Target sequence, a bacterial DUF4240 domain-containing protein: MTEQQFWEMLEQLDWTHEGDDGRVVQPVVQTLARLPDEEIFEFDNILARKLHELDSRELVQKHYEKREKFSEDRFLYNRCVAVVNGREYYEAILARREKLDPDLGFEAILYVAEDAWDQKHPDKAGEYPHVPEPDYESGSNTALRESVKQNSTVPSLTVFLRRLFRRGDNKRKK

Starting binder sequence, a 113-residue nanobody: QVQLQESGGGLVQPGGSLRLSCAASGTDIKYHLLGWYRQAPGKERELVASITASGKTQYAESVEGRFTISRDNVKNTLYLQMNSLKPEDTAMYYCRDLPRGSWGQGTQVTVSS

In silico complex, binder last:
Amino acid sequence: MTEQQFWEMLEQLDWTHEGDDGRVVQPVVQTLARLPDEEIFEFDNILARKLHELDSRELVQKHYEKREKFSEDRFLYNRCVAVVNGREYYEAILARREKLDPDLGFEAILYVAEDAWDQKHPDKAGEYPHVPEPDYESGSNTALRESVKQNSTVPSLTVFLRRLFRRGDNKRKK
Amino acid sequence: QVQLQESGGGLVQPGGSLRLSCAASGTDIKYHLLGWYRQAPGKERELVASITASGKTQYAESVEGRFTISRDNVKNTLYLQMNSLKPEDTAMYYCRDLPRGSWGQGTQVTVSS
Repeated sequence: MTEQQFWEMLEQLDWTHEGDDGRVVQPVVQTLARLPDEEIFEFDNILARKLHELDSRELVQKHYEKREKFSEDRFLYNRCVAVVNGREYYEAILARREKLDPDLGFEAILYVAEDAWDQKHPDKAGEYPHVPEPDYESGSNTALRESVKQNSTVPSLTVFLRRLFRRGDNKRKK
Repeated sequence: QVQLQESGGGLVQPGGSLRLSCAASGTDIKYHLLGWYRQAPGKERELVASITASGKTQYAESVEGRFTISRDNVKNTLYLQMNSLKPEDTAMYYCRDLPRGSWGQGTQVTVSS
């Protein structure tokens, strides 16, 4: 899967169901589930790369300056909005021509590749074999965070735990 | 920071047409996924149309073929052309950044004989 194909895939998001994130992402889940496993994994990697590139100190500062309740997870979900809005908006955020909205989130995009894989392999549901690269958790991009915080020693583990705890949520996993 | 202002609503007879406008400031709409929503009395808000930065459109089933979403990137304005209007289209109409942008005051559309 190329980056061009990734962005074309995101144009399949069904915003007529806005407010129900599961329905919004469903056309992308269905399309990915018809592709080879390697394409599903590469979608997951491209998403991770796009989120990783937004993990910058500048964007965090803009959130933190105006917020009483900053959280790294909320920042991840804010970055997800930049991706689901499409390529033009994403690139405008990177170029500082547009601002990331600190009040908006779209967590559901993080799980689309795993959901597609589970749909394709129902006998192995919950055993998604891929960890996306690079790490997309907030604080994992040490270069763009200008980070002295080497305390985040297991960013890949944090992604794994996030997906594991999601699997334990009967509302999401069924 | 982003401000969207709806206009162009009014009273129209069934079968008539209206064009709604959404003037944007504080942002360049050419980069945005944008939508028109409506809320009829006693009902939840629903998306009626969306447009991506690349120009891909989506429509609610109830308005497909009758409504057209468009934008003018030079005027920084989003439009909703509404044709073949029905009494069921009576609602407050809002433009909005997707997903989950802030709500404005809206513009009233009333379809009545």

The site on the target combines helical residues, including Glu11, Asn85, Glu88 and Tyr89, with loops bearing Trp15, Glu18 and Glu98. It is rich in acidic side chains, with aromatic rings among them. The binder approaches with its three CDR loops and part of its framework. Numbering runs sequentially along each chain and follows no antibody scheme.

All structures and outcomes here are computed, and none is measured. Each trial makes substitutions in the template, meaning the best binder so far, and is compared with it.

## Trial 1: R100Y and G101S

Problem: In the binder's CDR3, Arg100 forms a salt bridge with target Asp21 and hydrogen bonds with Glu18 and Gly105. Binder Gly101 has no steady contact. Would R100Y with G101S be expected to raise or lower binding?

Solution: Raise it, most likely, and both carry forward. Tyr100 hydrogen-bonds to target Glu98 and the Lys99 backbone and packs against Asp101, while Ser101 grazes target Leu104. Binder Leu33 and Pro99 lose packing on target Asn85 and Val81, respectively. The loop seems to find a better seat, though neither substitution can be credited alone.

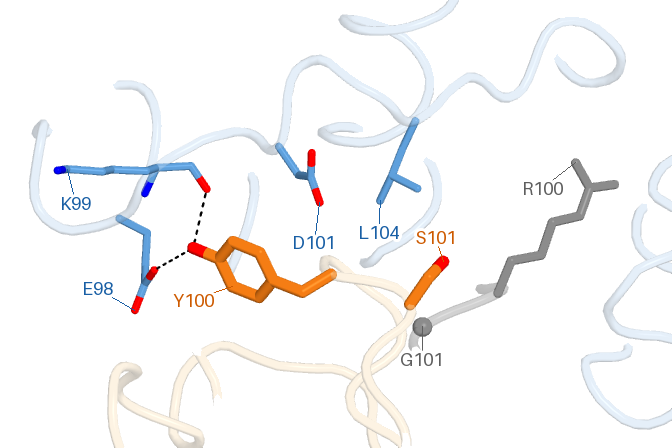
R100Y and G101S near target Glu98, Lys99, Asp101 and Leu104, with the old binder laid onto the new pose, old side chains gray, new ones orange and target residues blue. The close-ups each come from a single predicted structure, whose polar contacts are dashed; the discussion ignores those that don't recur across predictions.

## Trial 2: Y31L and L98E

Problem: Binder Tyr31, in CDR1, packs against target Glu88, Ala92, Arg97 and Glu98 and shares a backbone hydrogen bond with Tyr89. Binder Leu98, in CDR3, rests on target Trp15. Any predicted binding penalty from Y31L with L98E?

Solution: Yes, a large one. The variant cannot be placed reliably on the target. Replacing a hydrophobic contact with a negative charge on this acidic surface is a plausible cause, but Y31L may contribute.

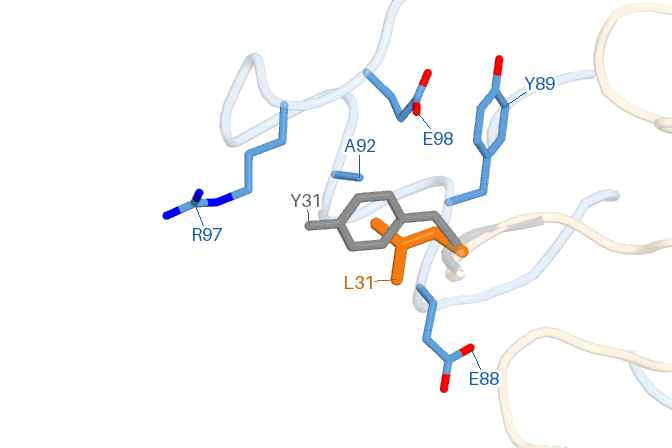
Y31L, overlaid on the template's pose, near target Glu88, Tyr89, Ala92, Arg97 and Glu98.

## Trial 3: D28N and L33F

Problem: In the binder's CDR1, Asp28 only brushes target Glu98, and Leu33 packs against target Trp15. Is the D28N and L33F variant predicted to bind more strongly?

Solution: No, it appears to bind much more weakly. Both new residues keep the old contacts, but binder Tyr100 loses its hydrogen bond to target Glu98. The bulkier phenylalanine may shift the loops, though the contacts hardly explain so large a drop.

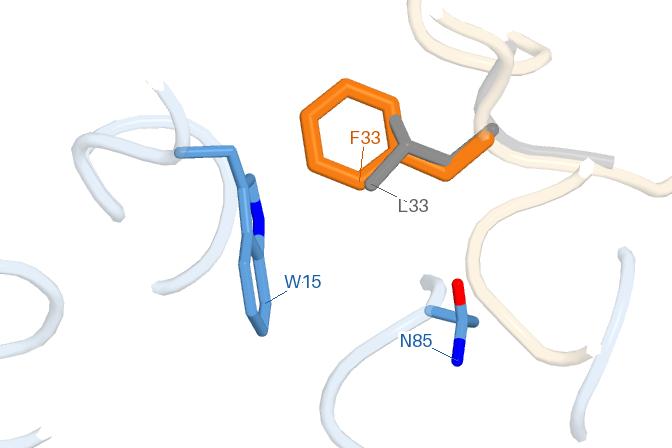
L33F beside target Trp15 and Asn85.

## Trial 4: D28Y and Y100R

Problem: Binder Asp28 skims target Glu98, while binder Tyr100 engages target Glu98, Lys99 and Asp101. Can I order D28Y with Y100R without worrying about a predicted loss of binding?

Solution: No, binding likely drops sharply, and no dependable pose emerges. Restoring arginine gives up the tyrosine's ring and hydroxyl, but the starting binder docks with Arg100, so the added bulk at 28 is also suspect.

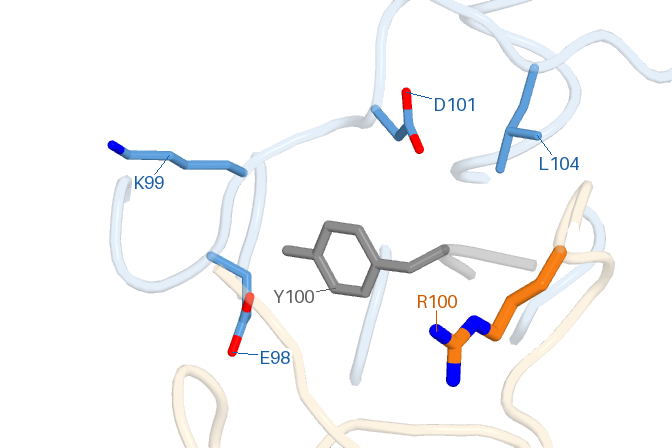
Y100R, overlaid on the template's pose, near target Glu98, Lys99, Asp101 and Leu104.

## Trial 5: S54A and Y100I

Problem: Binder Ser54, in CDR2, hydrogen-bonds to target Glu11, and binder Tyr100 to target Glu98 and the Lys99 backbone. Is the S54A and Y100I variant predicted to be worse at binding than the template?

Solution: No, it is about equivalent, and the template stays. Ala54 lightly touches target Glu88, and Ile100 grazes target Asp101 and Leu104. The lost hydrogen bonds appear dispensable here, perhaps because water satisfies those polar groups equally well.

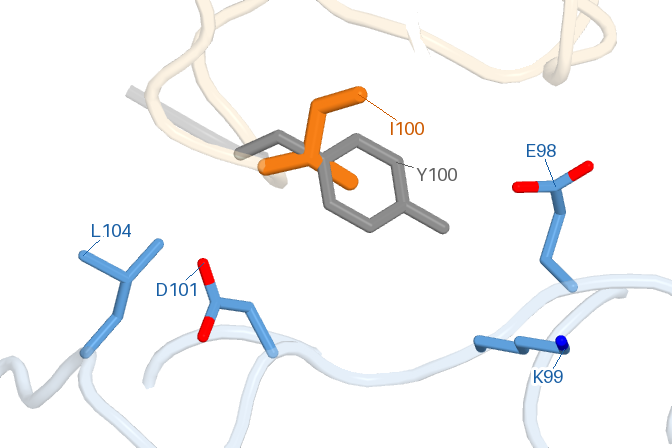
Y100I near target Glu98, Lys99, Asp101 and Leu104.

## Trial 6: L33R and P99A

Problem: Binder Leu33 lies against target Trp15, and Pro99 in the binder's CDR3 against target Asn85 and Tyr89. Is the computed effect of L33R with P99A on affinity positive, negative or null?

Solution: Negative. Arg33 still meets Trp15, but Ala99 keeps only Tyr89. Binder Leu98 leaves Trp15, and Tyr100 loses its bond to target Lys99, although Ser101 gains one to target Asp101. Removing proline may loosen CDR3, or arginine may unsettle the hydrophobic cluster.

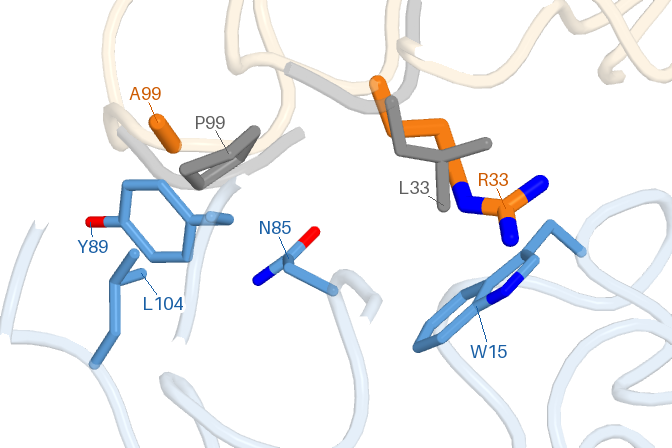
P99A and L33R near target Trp15, Asn85, Tyr89 and Leu104.

## Trial 7: Y31R and Q58S

Problem: Binder Tyr31 spans target Glu88, Tyr89, Ala92, Arg97 and Glu98. Gln58, in the binder's CDR2, hydrogen-bonds to the backbone of target Leu13. Would Y31R with Q58S be expected to raise or lower binding?

Solution: Lower it greatly, most likely. The model settles on no convincing complex. Arginine might suit the glutamates, but it would also sit near target Arg97, and serine is probably too short to reach Leu13.

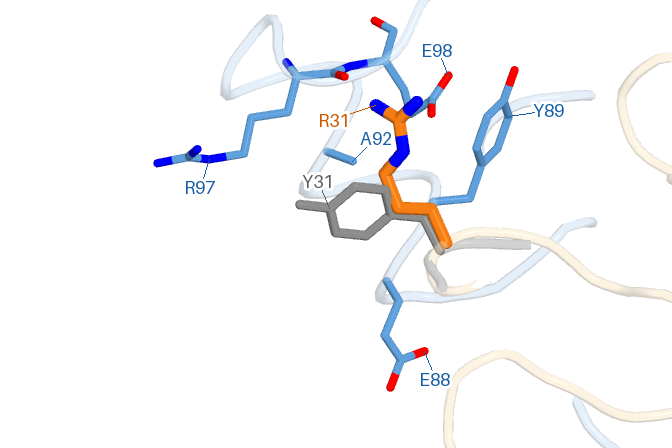
Y31R, overlaid on the template's pose, near target Glu88, Tyr89, Ala92, Arg97 and Glu98.

## Trial 8: Y31R and S54T

Problem: Binder Tyr31 covers the target patch around Glu88 and Ala92, and binder Ser54 bonds to target Glu11. Any predicted binding penalty from Y31R with S54T?

Solution: Yes, a heavy one, again with an uncertain pose. Threonine retains a hydroxyl, and Y31R is shared with trial 7, so arginine is the likelier cause, although it is never tested alone.

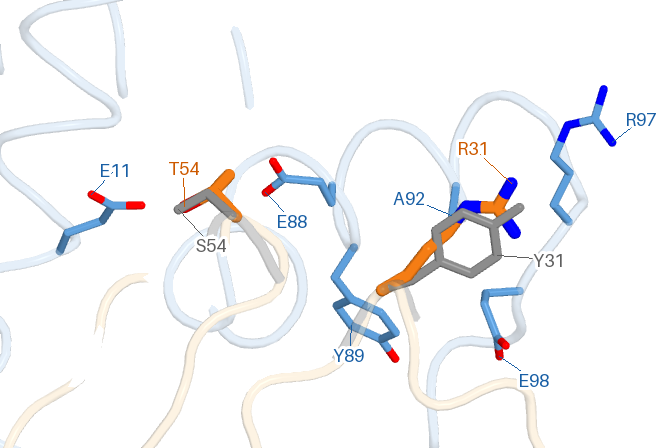
Y31R and S54T, overlaid on the template's pose, near target Glu11, Glu88, Tyr89, Ala92, Arg97 and Glu98.

## Trial 9: H32N and A53K

Problem: Binder His32, in CDR1, packs against target Tyr89 and Glu98. Binder Ala53, in CDR2, sits against target Glu88. Is the H32N and A53K variant predicted to bind more strongly?

Solution: No, it appears to bind far more weakly and has no trustworthy pose. Asparagine lacks histidine's ring, and lysine may not fit where a methyl group did, despite its complementary charge.

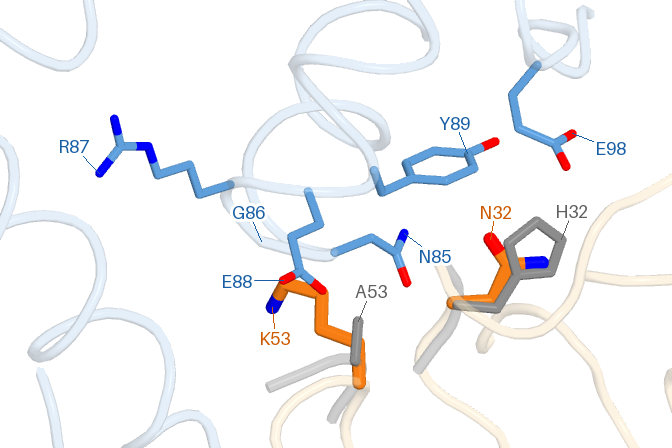
A53K and H32N near target Asn85, Gly86, Arg87, Glu88, Tyr89 and Glu98.

## Trial 10: S101N

Problem: Binder Ser101 makes only glancing contact with target Leu104. Can I order S101N without worrying about a predicted loss of binding?

Solution: Yes, binding should hold steady, and the template keeps serine. Asn101 packs more fully against Leu104, but a polar amide probably gains little from a hydrocarbon neighbor.

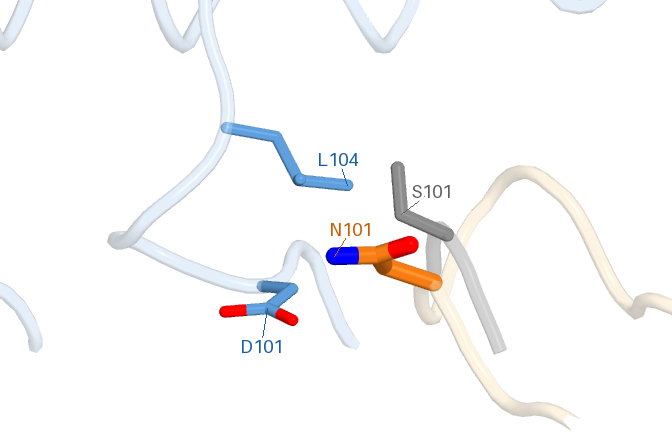
S101N beside target Asp101 and Leu104.

## Trial 11: S54N and Y100P

Problem: Binder Ser54 bonds to target Glu11, and binder Tyr100 reaches target Glu98, Lys99 and Asp101. Is the S54N and Y100P variant predicted to be worse at binding than the template?

Solution: Yes, it is worse. Asn54 keeps the Glu11 bond, but Pro100 packs against target Glu18 instead. Binder Leu98 gains a backbone bond to target Asn85, while binder Tyr31, Leu47 and Pro99 each lose some packing. Consecutive prolines may reshape CDR3 and shift the binder.

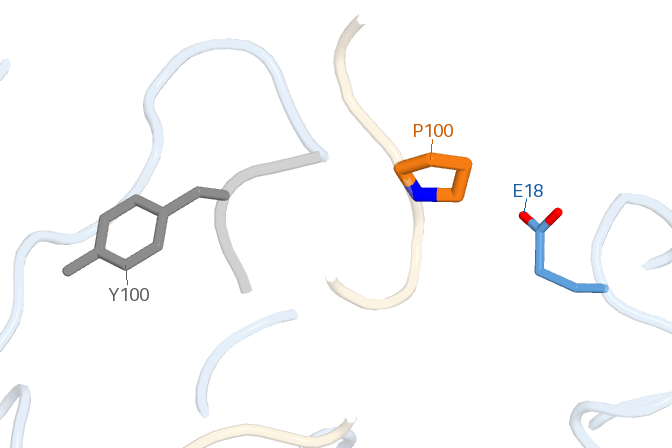
Y100P beside target Glu18, with the old binder laid onto the new pose.

## Trial 12: Y31I

Problem: Binder Tyr31 packs against target Glu88, Ala92, Arg97 and Glu98, with a backbone bond to Tyr89. Is the computed effect of Y31I on affinity positive, negative or null?

Solution: Positive, and Y31I joins the template. Ile31 makes a smaller contact, centered on Glu88. Elsewhere, binder Lys56 gains a hydrogen bond to the target Glu11 backbone, and Ser101 bonds to target Asp101 through both backbone and side chain. A compact, branched residue may let the whole binder settle better. This also points toward L98E as the trouble in trial 2, though leucine and isoleucine differ in shape.

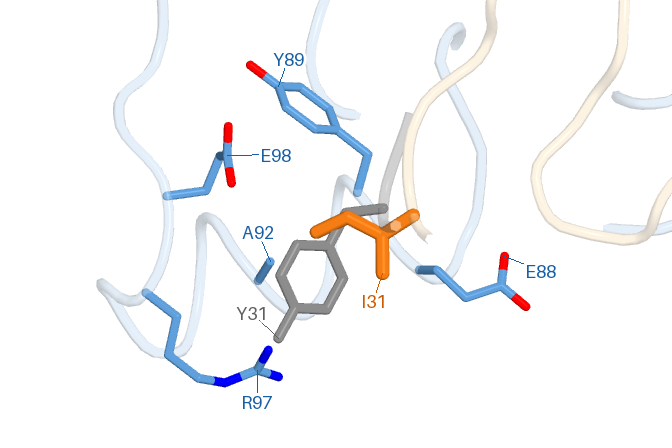
Y31I near target Glu88, Tyr89, Ala92, Arg97 and Glu98.

## Trial 13: K56N and Y100V

Problem: Binder Lys56, in CDR2, packs against target Glu11 and bonds to its backbone. Binder Tyr100 bonds to target Glu98. Would K56N with Y100V be expected to raise or lower binding?

Solution: Lower it, most likely. Asn56 scarcely reaches Glu11, and Val100 only brushes target Leu104. Binder His32 loses a hydrogen bond to target Glu98, although Ile31 gains a backbone bond to target Tyr89 and Leu33 packs on target Asn85. Since isoleucine at 100 is tolerated in trial 5, losing lysine's reach and charge may matter more.

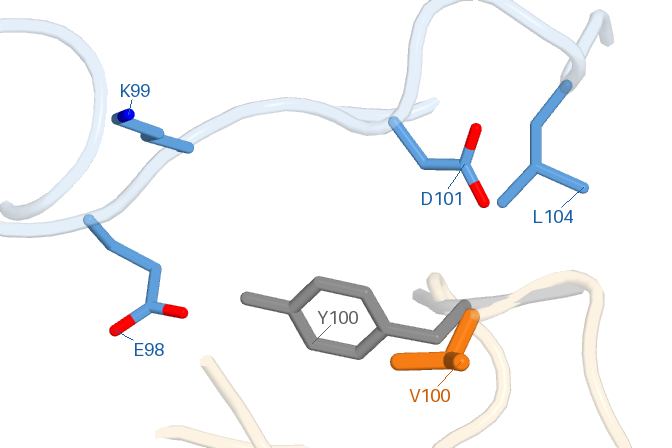
Y100V near target Glu98, Lys99, Asp101 and Leu104.

## Trial 14: L98Y

Problem: Binder Leu98 rests on the ring of target Trp15. Any predicted binding penalty from L98Y?

Solution: Yes, a large one. Tyr98 touches both Trp15 and target Glu18, but binder His32 stops packing against target Glu98. The larger, rigid side chain may disturb the surrounding fit more than its extra contact repays.

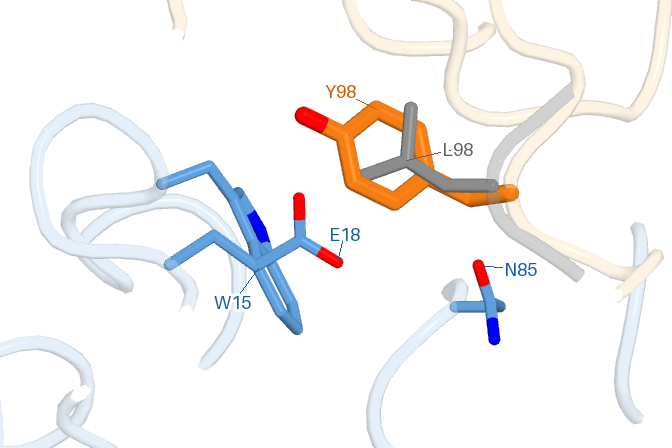
L98Y near target Trp15, Glu18 and Asn85.

## Trial 15: Y59E and R96K

Problem: Binder Tyr59, in CDR2, grazes target Thr16. Binder Arg96, in CDR3, forms a salt bridge with target Glu18. Is the Y59E and R96K variant predicted to bind more strongly?

Solution: Yes, it appears to, and both substitutions carry forward. Glu59 still just grazes Thr16, Lys96 has no steady contact, and binder framework residue Leu47 now packs against Glu18. Releasing the salt bridge may let Glu18 settle against the framework, but the contacts explain the gain only partly, and neither substitution is isolated.

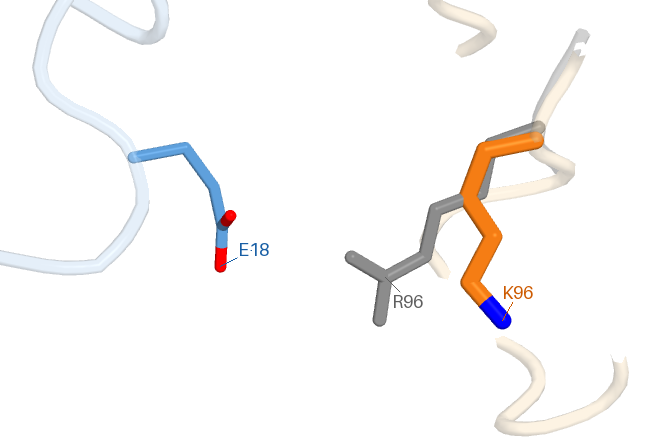
R96K near target Glu18.

## Trial 16: L98F

Problem: Binder Leu98 still packs against target Trp15. Can I order L98F without worrying about a predicted loss of binding?

Solution: No, binding likely drops. Phe98 keeps the Trp15 contact, but binder framework residues Tyr37 and Leu47 stop packing against target Glu18, and Leu47 picks up target Thr16. Both aromatic replacements lose ground, suggesting that ring bulk is a problem with or without a hydroxyl.

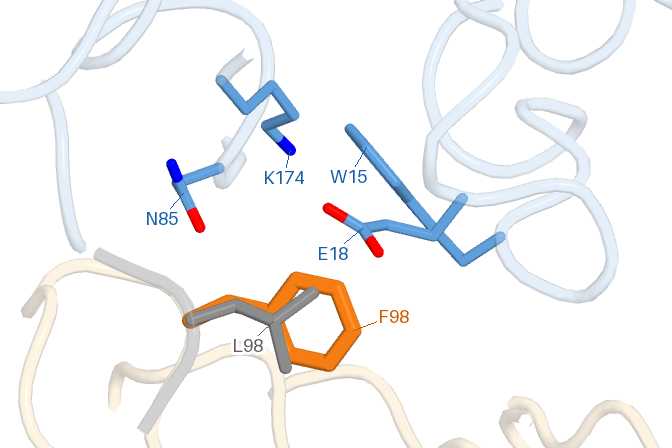
L98F near target Trp15, Glu18, Asn85 and Lys174.

## Trial 17: S54N and E59N

Problem: Binder Ser54 hydrogen-bonds to target Glu11, and binder Glu59 lightly touches target Thr16. Is the S54N and E59N variant predicted to be worse at binding than the template?

Solution: Yes, it is worse. Asn54 only skims Glu11, while Asn59 remains marginal at Thr16. Binder Leu47 and Gln58 lose packing on target Glu18 and Asp14, respectively. Since alanine at 54 is tolerated in trial 5, asparagine's size or the change at 59 may matter more than the missing hydrogen bond.

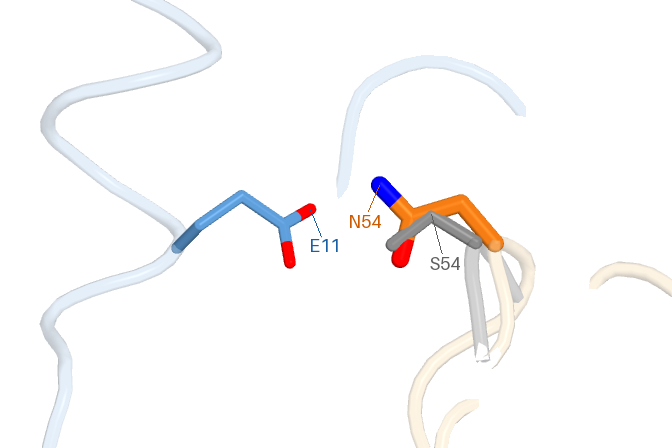
S54N beside target Glu11.

## What the predictions favor

The best design comes from trial 15 and carries Y31I, Y59E, R96K, R100Y and G101S. It has a confidently modelled interface and is predicted to bind far better than the starting nanobody.

Final binder sequence: QVQLQESGGGLVQPGGSLRLSCAASGTDIKIHLLGWYRQAPGKERELVASITASGKTQEAESVEGRFTISRDNVKNTLYLQMNSLKPEDTAMYYCKDLPYSSWGQGTQVTVSS

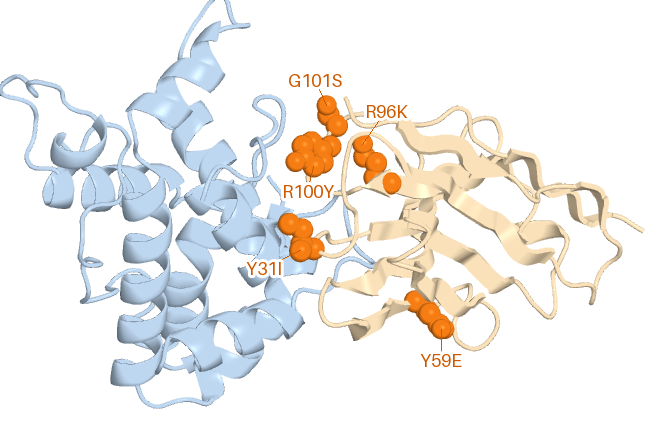
The whole final complex, with the target pale blue, the binder pale orange and side chains that differ from the start as orange spheres.

The predictions favor medium-sized aliphatic side chains around target Trp15, supplied by binder Leu33, Leu47 and Leu98. Position 98 has the clearest evidence, since tyrosine and phenylalanine each lower predicted binding on their own. Near target Glu88, position 31 does better with compact isoleucine than with tyrosine. The rings of binder His32 and Pro99 cover target Tyr89 and seem worth keeping, though each is changed only within a pair.

Polar groups complete the interface. Binder Thr52, Ser54 and Lys56 bond to target Glu11, Tyr37 to Glu18, and Gln58 to the backbone of Leu13 and Trp15. Binder His32 and Tyr100 bond to target Glu98, and Ser101 to Asp101. There is some freedom here: asparagine serves at 101, as does the pairing of Ala54 with Ile100.

Avoid aromatic bulk at binder position 98. On the weaker evidence of paired substitutions, be wary of glutamate there, phenylalanine at 33, asparagine at 54 or 56, proline at 100, and long basic side chains at 31, 33 or 53. Although the site is acidic, the predictions favor a close fit over added positive charge, and the final design does without either of the starting arginine salt bridges.